The binder in these notes covers one continuous patch on a Uma2 family endonuclease from Planctomycetales. The patch combines the exposed face of a helix, the edge of a β-sheet and the loops beside them. It is chemically mixed: acidic side chains sit close to arginines, with nonpolar and aromatic residues between them. The binder is a minibinder of 64 residues. Every structure here was modelled, and every verdict on binding was computed, not measured at the bench.

Target sequence: MSVPSQHTTFTPEDLLHVPDGKSFELVHGQLVEKNMGFESSFVGLQLSFFLVRYCYSKGLGWVLPADASYQCFADDPTKVRKPDVSFIQASRLAASQRPTGHCQIAPDLAVEVVSPNDLFEDVSRKVDEYLAAGVRLVWVIDPKAERVFIYRHDESATILTNKDSLDGEDVVPGFLCAIADLFKPPAGVEAE

Starting binder sequence: MFEFKYIRVKDENGKWEKISLDEWIEKNKLKAEEYDVEVNGKWYKAKLVELDDGSKFLYFQREI

The predicted pose of the binder on its target:
Amino acid sequence: MSVPSQHTTFTPEDLLHVPDGKSFELVHGQLVEKNMGFESSFVGLQLSFFLVRYCYSKGLGWVLPADASYQCFADDPTKVRKPDVSFIQASRLAASQRPTGHCQIAPDLAVEVVSPNDLFEDVSRKVDEYLAAGVRLVWVIDPKAERVFIYRHDESATILTNKDSLDGEDVVPGFLCAIADLFKPPAGVEAE
Amino acid sequence: MFEFKYIRVKDENGKWEKISLDEWIEKNKLKAEEYDVEVNGKWYKAKLVELDDGSKFLYFQREI
Repeated sequence: MSVPSQHTTFTPEDLLHVPDGKSFELVHGQLVEKNMGFESSFVGLQLSFFLVRYCYSKGLGWVLPADASYQCFADDPTKVRKPDVSFIQASRLAASQRPTGHCQIAPDLAVEVVSPNDLFEDVSRKVDEYLAAGVRLVWVIDPKAERVFIYRHDESATILTNKDSLDGEDVVPGFLCAIADLFKPPAGVEAE
Repeated sequence: MFEFKYIRVKDENGKWEKISLDEWIEKNKLKAEEYDVEVNGKWYKAKLVELDDGSKFLYFQREI
């Protein structure tokens, strides 16, 4: 259900209440649809499982799926982003501080799972936004190419393939995940 | 705008090292085009690099 609009801008609070709001991000007062589908859900869930299994056994912090929203961008206080997976170190968010709406602090790790419909300029802009907000490690996962692009604050990027492993570096210490495992079909599912 | 000047690559012992983006492009014979891009009233040099599977990646390199 939609209402015709001539000059409507939306707020972060509006995003919590609009129909199908979890499918949207907010940029400069405008709703921006997240293209969420089977592949991004599958890959995001696989990575979330590996991160939860590791991080919770080590007491490292919070792992969040795509429903987690972040309002933590100084250049646009109304901006709300929803990375497909995120991690917040335990010391940065106490249990009593869990947000009831948008999270006001940037995660330590933000992950975007992209599709063929995503523009490289938009992906690159999101990476810049995350880093500017204080995210220390950004993973961009391309399921079609089975590649991962990694960004940090040291002016470097890394381009990995399905022959490599994801490394949590100093952000998720000791975490390693074979990239091929993110894309592997469940056991018992026929290839044909 | 964050600038990316390096690519991390593994050496023969499996250890990560940084090399310049330009060196990496040349070593791997990748197609790259340079752009001037305006972001928030400031101009930047950026490179659009095409990988061997046709996927593309945009790197912001420096403010002009």

On the target, the helix contributes Phe120, Glu121, Ser124, Arg125, Val127, Asp128 and Leu131. The strands contribute Arg147, Phe149, Tyr151 and the run from Ser156 to Leu160, while Arg152, Asp154 and Glu155 lie in a loop. The binder meets this surface with its N-terminal segment (residues 1 to 5), strand 1 (from Tyr6), and strands 4 and 5 with the loop joining them. Each variant below was built on the current lead, which at first was the starting design.

## Variant 1: Phe2Leu with Asp52Asn

This pair of substitutions brought a predicted loss of affinity, so the starting design remained the current lead. In the lead, the binder's Phe2, in the N-terminal loop, packed against the target's Leu131, Ala132 and His153, and its backbone hydrogen-bonded to Asp128. The binder's Asp52, in the loop after strand 4, formed a salt bridge with the target's Arg147. The variant could not be placed with confidence, so its new contacts are unknown. Asn52 has no charge to offer Arg147, which may have contributed, but the two edits cannot be separated.

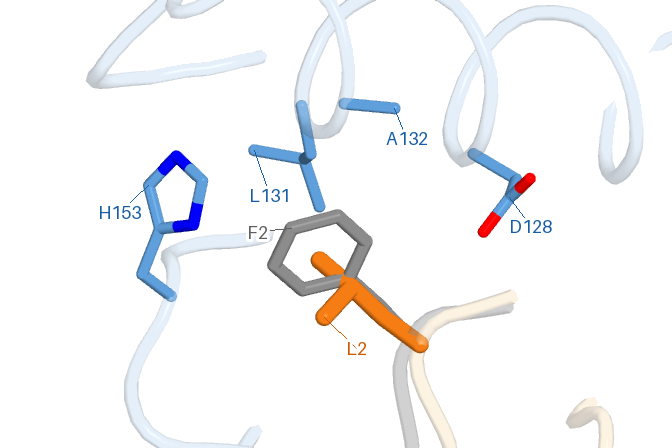
Phe2Leu beside the target's Asp128, Leu131, Ala132 and His153, with the old side chain in gray, the new one in orange and the target's residues in blue. In every panel, a dashed line is a polar contact in that particular model; the discussion ignores those that don't recur across predictions.

## Variant 2: Tyr6Leu with Phe57Val

Predicted affinity decreased sharply, and the current lead did not change. The binder's Tyr6 opens strand 1, where its backbone paired with the target's Glu155 and Ala157 while its side chain lay against Glu155 and Ser156. The binder's Phe57, in strand 5, packed on the target's Phe149 and Tyr151. Both substitutions removed an aromatic ring. With no reliable pose for the variant, the loss cannot be assigned to either one.

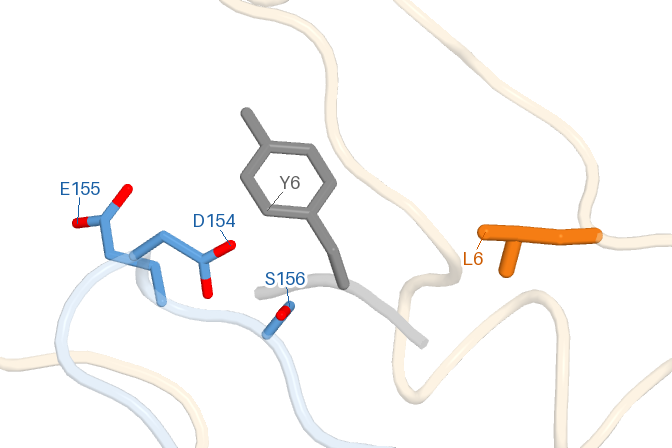
Tyr6Leu near the target's Asp154, Glu155 and Ser156, with the variant laid onto the earlier design's pose.

## Variant 3: Tyr6Glu

On its own, this substitution produced a large predicted loss, and the starting design stayed in the lead. Tyr6 had rested against the target's Glu155 and Ser156 as its backbone paired with Glu155 and Ala157. The model found no dependable position for the variant. A likely reason for the loss is charge: the new glutamate would enter a neighborhood that already holds the target's acidic Glu155.

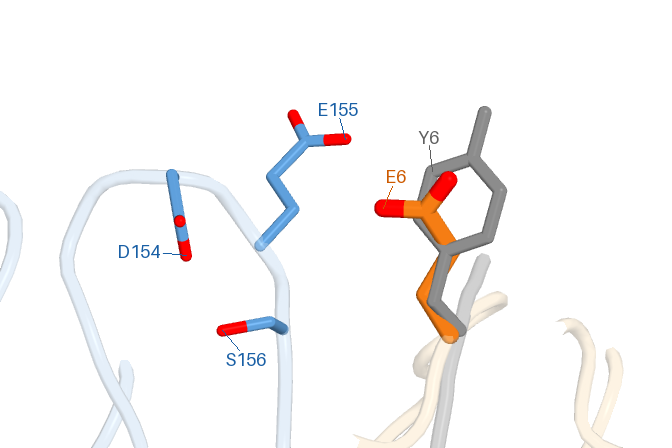
Tyr6Glu near the target's Asp154, Glu155 and Ser156.

## Variant 4: Glu3Val

Predicted affinity increased by a large margin, and this variant became the current lead. Glu3, in the binder's N-terminal loop, had sat close to the target's Glu155, two negative charges side by side. Val3 made only slight contact with Glu155. Elsewhere, the binder's Tyr59 now packed on the target's Tyr151. Relief from the like-charge clash probably helped.

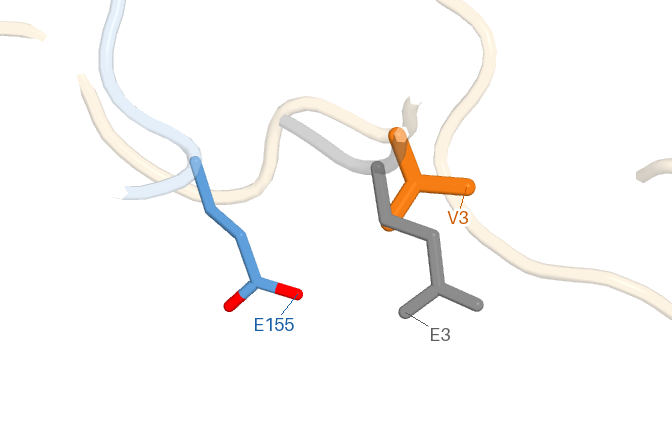
Glu3Val beside the target's Glu155.

## Variant 5: Met1His

This substitution gave a predicted loss, leaving the Val3 design as the current lead. The binder's Met1 had packed on the target's Ser124 and Asp128. His1 kept only a hydrogen bond from its backbone to Asp128. New polar contacts appeared farther away, including a salt bridge between the binder's Lys10 and the target's Asp164, but the binder's Ile7 no longer packed on the target's Ala157. The lost packing may have outweighed the polar gains.

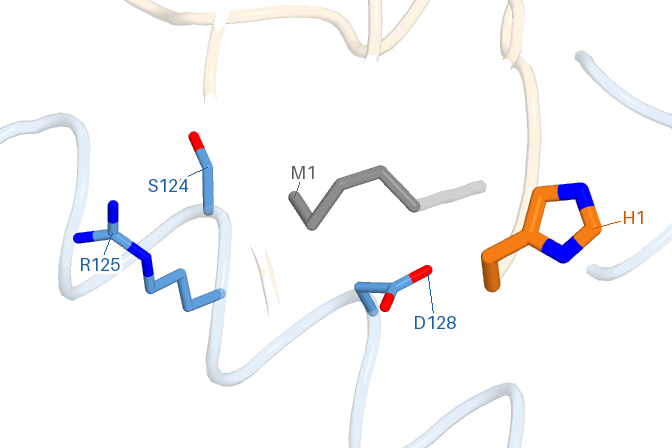
Met1His near the target's Ser124, Arg125 and Asp128.

## Variant 6: Tyr6Glu with Asn13Lys

The predicted loss was again large, and the current lead held. Here Tyr6Glu was tried on the Val3 background, together with a change at Asn13, a loop residue of the binder that had no steady contact with the target. The pose was again too uncertain to read. Glutamate at position 6 had already fared badly alone, which fits an unfavorable charge near the target's Glu155, but any effect of Lys13 remains unknown.

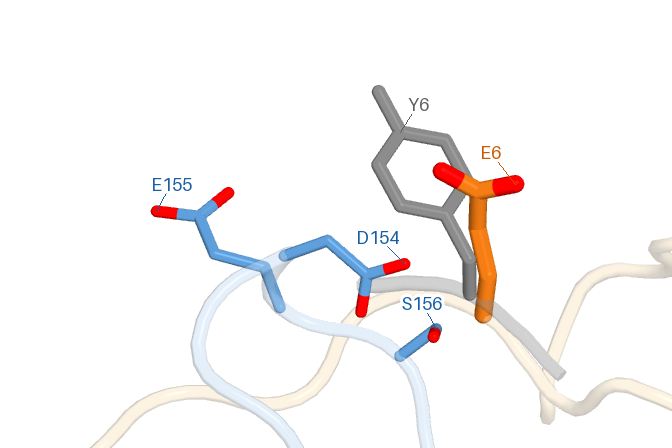
Tyr6Glu near the target's Asp154, Glu155 and Ser156.

## Variant 7: Leu51Gln

For this substitution the calculation returned a large predicted loss, and the lead was unchanged. The binder's Leu51, in strand 4, had packed on the target's Arg147 and Phe149. Glutamine is similar in size but polar, so it is probably a poorer partner for the ring of Phe149. No trustworthy pose emerged to show where the new side chain went.

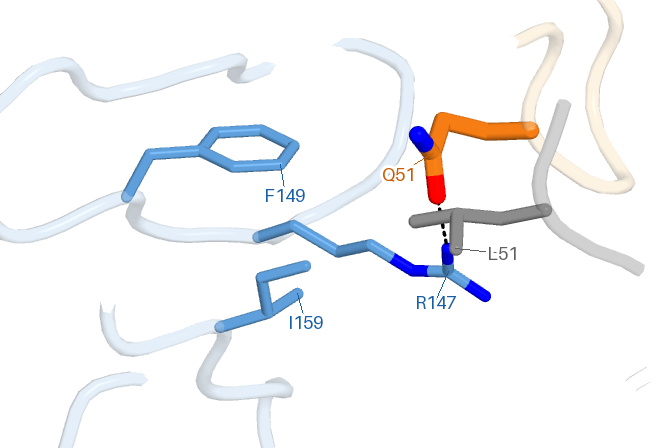
Leu51Gln near the target's Arg147, Phe149 and Ile159.

## Variant 8: Asp53Tyr

Predicted affinity decreased, and the Val3 design kept its place. The binder's Asp53, in the loop joining strands 4 and 5, had formed a salt bridge with the target's Arg147. Tyr53 carries no negative charge and made only slight contact with the target's Lys144 and Ala145. The binder's Ile7, Lys18 and Phe57 each lost a packing contact as well, while Lys10 gained a salt bridge with the target's Asp164. Losing the ion pair is a plausible cause.

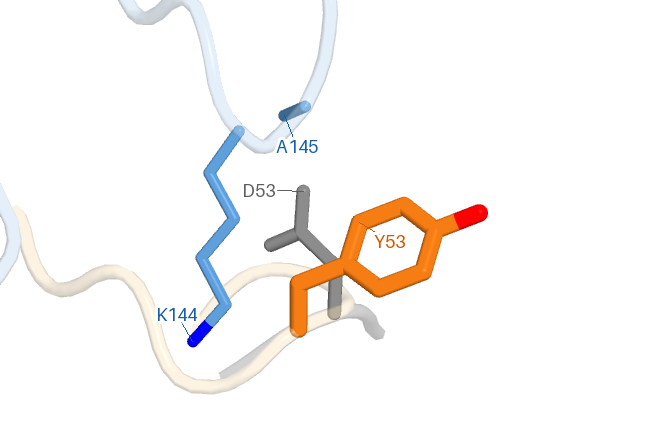
Asp53Tyr near the target's Lys144 and Ala145, with the old binder laid onto the new pose.

## Variant 9: Phe4Asn

This was a predicted loss, and the current lead stayed put. The binder's Phe4, in the N-terminal loop, had packed on the target's Leu131, Tyr151, Glu155 and Ser156. Asn4 kept only Tyr151. Backbone hydrogen bonds from the binder's Phe2 and Leu58 also disappeared, though Lys10 and Glu38 gained polar contacts. A small polar side chain probably could not replace the nonpolar packing.

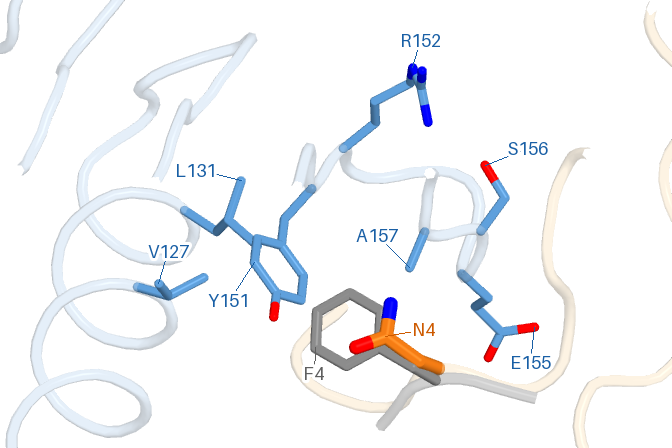
Phe4Asn among the target's Val127, Leu131, Tyr151, Arg152, Glu155, Ser156 and Ala157.

## Variant 10: Val3Arg

A large predicted loss followed this substitution, so Val3 remained in the lead. On charge alone, an arginine facing the target's Glu155 might have seemed promising. In the model, Arg3 touched Glu155 as lightly as Val3 had and formed no salt bridge, while the binder's Tyr59 lost its packing on the target's Tyr151 and Ala157. Opposite charge was evidently not enough here; the small, nonpolar valine seems to suit the site better.

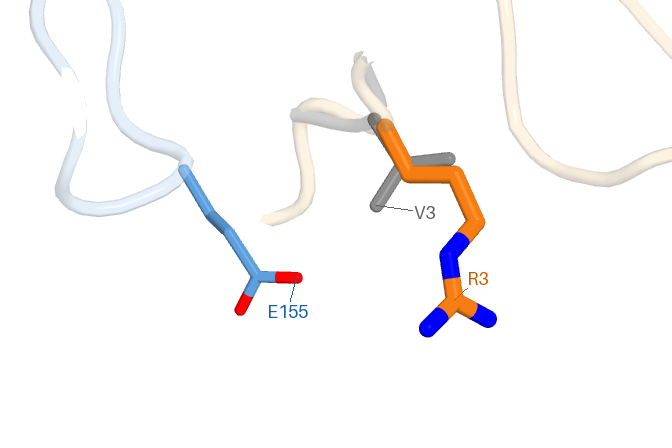
Val3Arg beside the target's Glu155.

## Variant 11: Tyr6Asn with Leu51Trp

Together, these substitutions caused a large predicted loss, and the current lead was retained. Asn6 still packed on the target's Ser156 and paired with Ala157 through its backbone, but the contacts of Tyr6 with Glu155 were gone. Trp51 packed on the target's Arg147, Ile159 and Thr161, giving up Phe149. The binder's Met1 and Phe2 also moved away from Asp128 toward Glu121 and Ser124. The result does not show which edit did more harm.

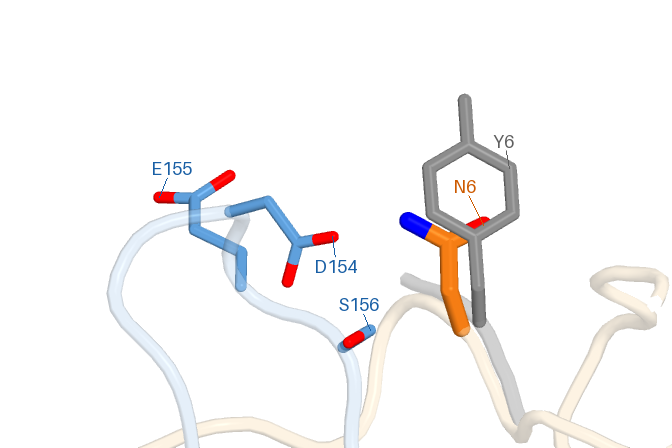
Tyr6Asn near the target's Asp154, Glu155 and Ser156.

## Variant 12: Ile7Val

Small as it was, this substitution carried a large predicted loss, and the lead did not move. The binder's Ile7, in strand 1, had packed on the target's Ala157 and Ile159. Val7, one carbon shorter, only grazed Ala157, and the binder's Lys18 lost its packing on the target's Ser156. The shorter side chain probably filled the site less well, though these contacts alone hardly account for so large a drop.

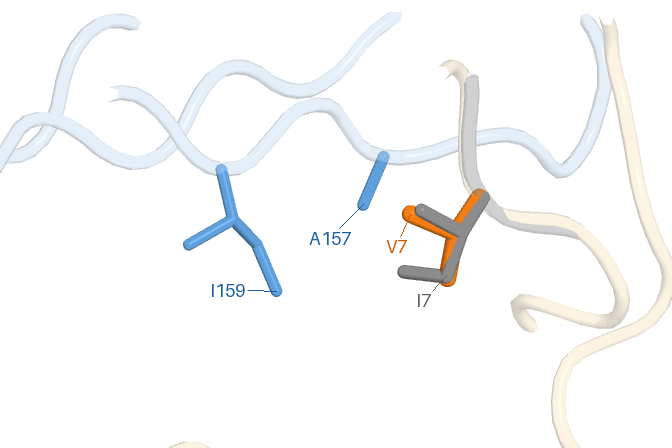
Ile7Val near the target's Ala157 and Ile159.

## Variant 13: Phe2Asn

Predicted affinity decreased, and Phe2 stayed in the current lead. The backbone hydrogen bond from position 2 to the target's Asp128 survived, and Asn2 added another hydrogen bond to that residue. It still packed on the target's Leu131 but lost Ala132 and His153. The extra polar contact apparently did not repay the lost nonpolar packing.

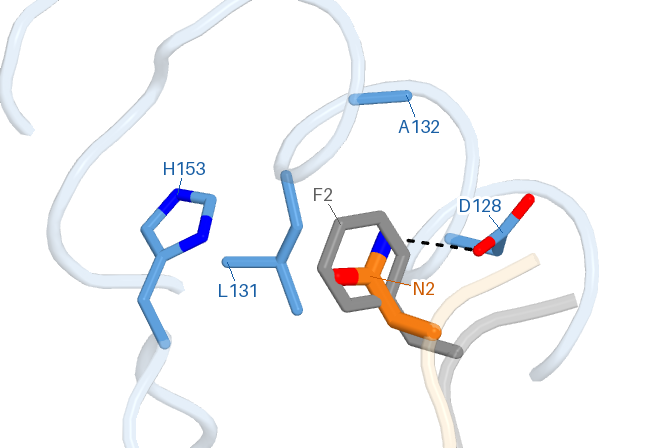
Phe2Asn near the target's Asp128, Leu131, Ala132 and His153.

## Variant 14: Leu51Lys

This substitution led to a large predicted loss, with no change of lead. Leu51 had packed on the target's Arg147 and Phe149. Lysine would bring a positive charge close to Arg147, which is already positive, and that is a reasonable explanation. The variant had no confident placement against which to check it.

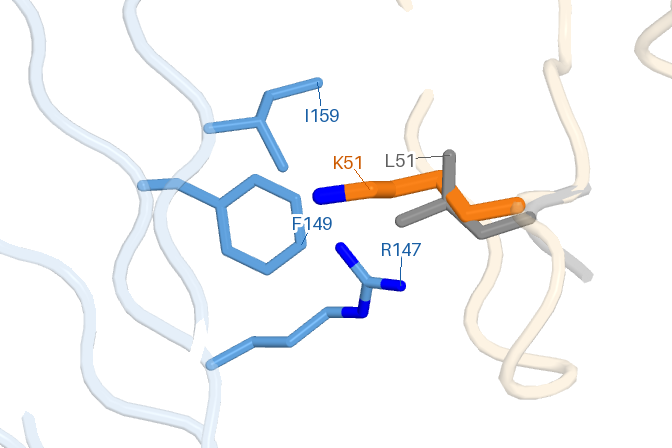
Leu51Lys near the target's Arg147, Phe149 and Ile159, with the variant laid onto the earlier design's pose.

## Variant 15: Phe4Val

There was a predicted gain, and this variant became the current lead, carrying Val3 and Val4. Phe4 had packed on the target's Leu131, Tyr151, Glu155 and Ser156; Val4 packed on Tyr151 and Ala157. The binder's Phe2 shifted too, giving up Ala132 and His153 for Ser124, Val127 and Tyr151. A smaller side chain that stayed nonpolar seems to have suited this site, whereas the polar Asn4 had not.

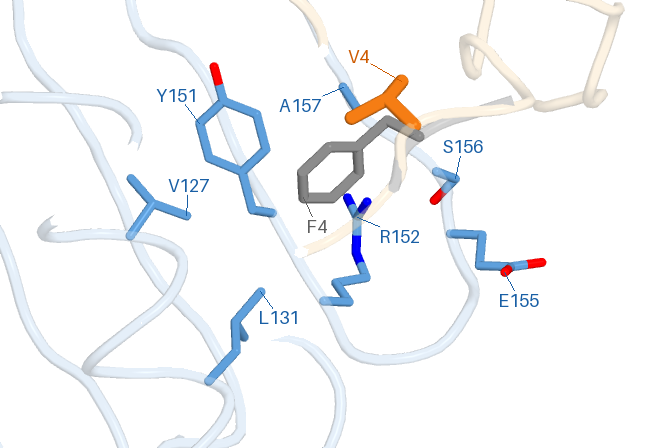
Phe4Val among the target's Val127, Leu131, Tyr151, Arg152, Glu155, Ser156 and Ala157.

## Variant 16: Phe2Leu with Phe57Val

The pair yielded a predicted gain and became the current lead. Leu2 kept its packing on the target's Ser124, Val127, Asp128 and Tyr151, and its backbone now hydrogen-bonded to Ser124 instead of Asp128. Val57 still packed on Phe149. The binder's Leu51 gained contact with the target's Ile159, while Leu48 lost Phe120. Both new side chains were smaller but still nonpolar, which may be why the main packing survived. Neither can be credited alone.

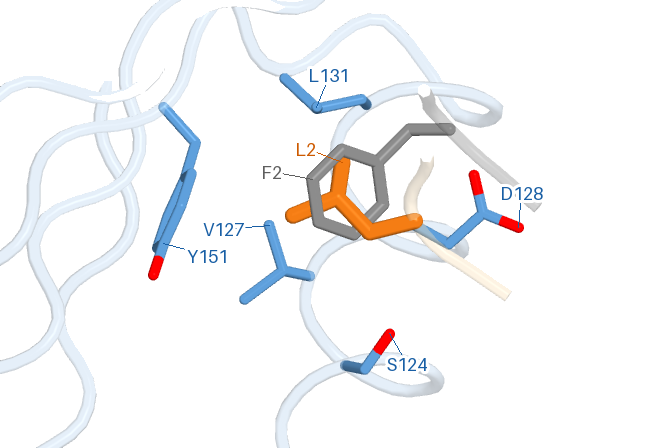
Phe2Leu near the target's Ser124, Val127, Asp128, Leu131 and Tyr151.

## Variant 17: Leu51Tyr

The outcome was a predicted loss, and the current lead stood. Leu51 had packed on the target's Arg147, Phe149 and Ile159; Tyr51 kept only Arg147. The binder's Asp52 lost its salt bridge with Arg147, and Arg8 lost its salt bridge with the target's Asp154. The larger, more polar side chain was probably a poorer match for this nonpolar site.

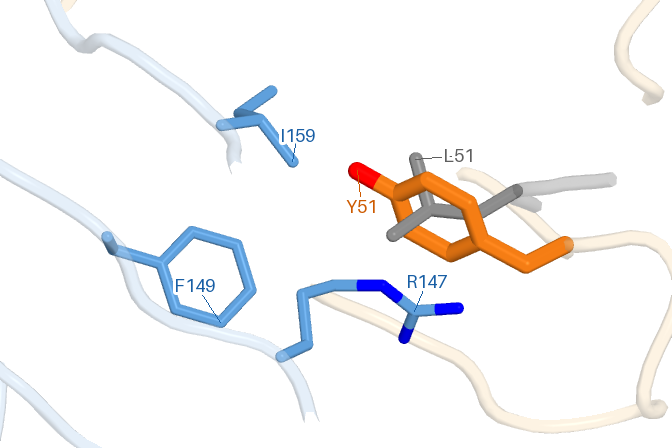
Leu51Tyr near the target's Arg147, Phe149 and Ile159.

## Variant 18: Lys5Ser

Predicted affinity decreased once more, and the lead was kept. The binder's Lys5, just before strand 1, had paired with the target's Glu155 through its backbone and formed a salt bridge with the same residue. Ser5 kept the backbone pairing and added a hydrogen bond, but it has no positive charge to balance the glutamate. That missing charge is the likeliest reason for the loss.

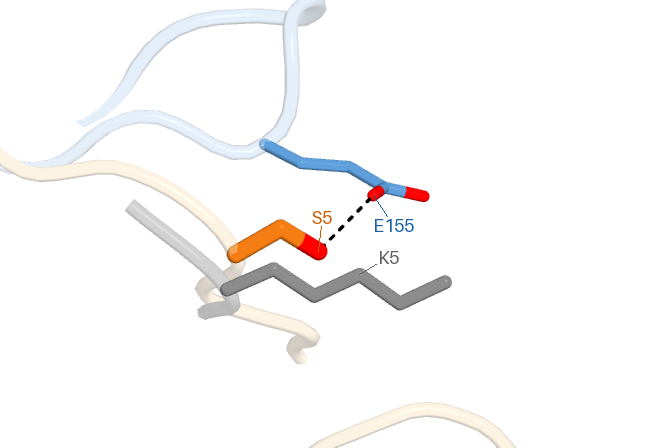
Lys5Ser beside the target's Glu155.

## The overall best

The best design was the lead set by variant 16. It differs from the start by Phe2Leu, Glu3Val, Phe4Val and Phe57Val, and its predicted affinity is far higher than that of the starting design.

Final binder sequence: MLVVKYIRVKDENGKWEKISLDEWIEKNKLKAEEYDVEVNGKWYKAKLVELDDGSKVLYFQREI

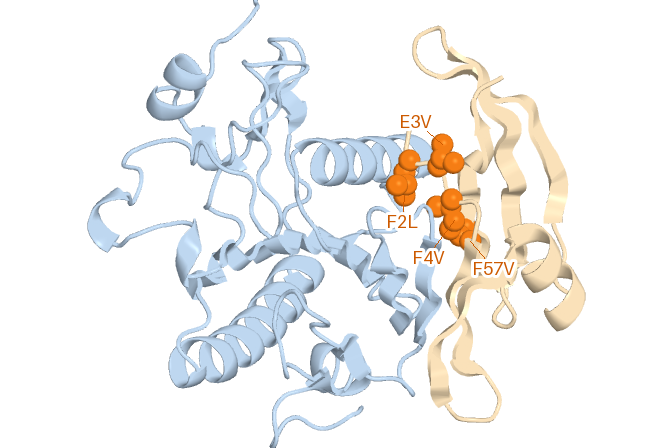
The whole final complex, with the target in pale blue, the binder in pale orange and the side chains that differ from the start as orange spheres.

## What this target wants from a binder

The predictions favor a mostly nonpolar N-terminal segment. At position 1, methionine was preferred to histidine. At position 2, a nonpolar side chain looks best: asparagine lost, while leucine was carried forward only alongside Phe57Val and had lost earlier alongside Asp52Asn. Position 3, beside the target's Glu155, favored valine over both glutamate and arginine, so neither sign of charge is advisable there. Position 4 favored valine over phenylalanine, and phenylalanine over asparagine.

Charge does help at the right places. Lys5 answers the target's Glu155, and Asp53 answers Arg147; replacing either with an uncharged residue was predicted to cost affinity. Asp52 also pairs with Arg147 in the final model, but it was changed only in company, so its own worth is less certain.

In strand 1, keep Tyr6. Glutamate failed there by itself, and leucine and asparagine failed in pairs. Keep Ile7 as well, since even valine was predicted to be much worse. Leu51 serves the target's Arg147, Phe149 and Ile159: glutamine, lysine and tyrosine all lost, and tryptophan lost in a pair. Position 57 appears to accept valine, though only in combination with Leu2 was it carried forward.

Above all, avoid placing an acid near Glu155 or polar groups where the target offers nonpolar packing, and do not assume that a new hydrogen bond will pay for lost contact. These are lessons from predictions, and only experiment can show whether the design binds.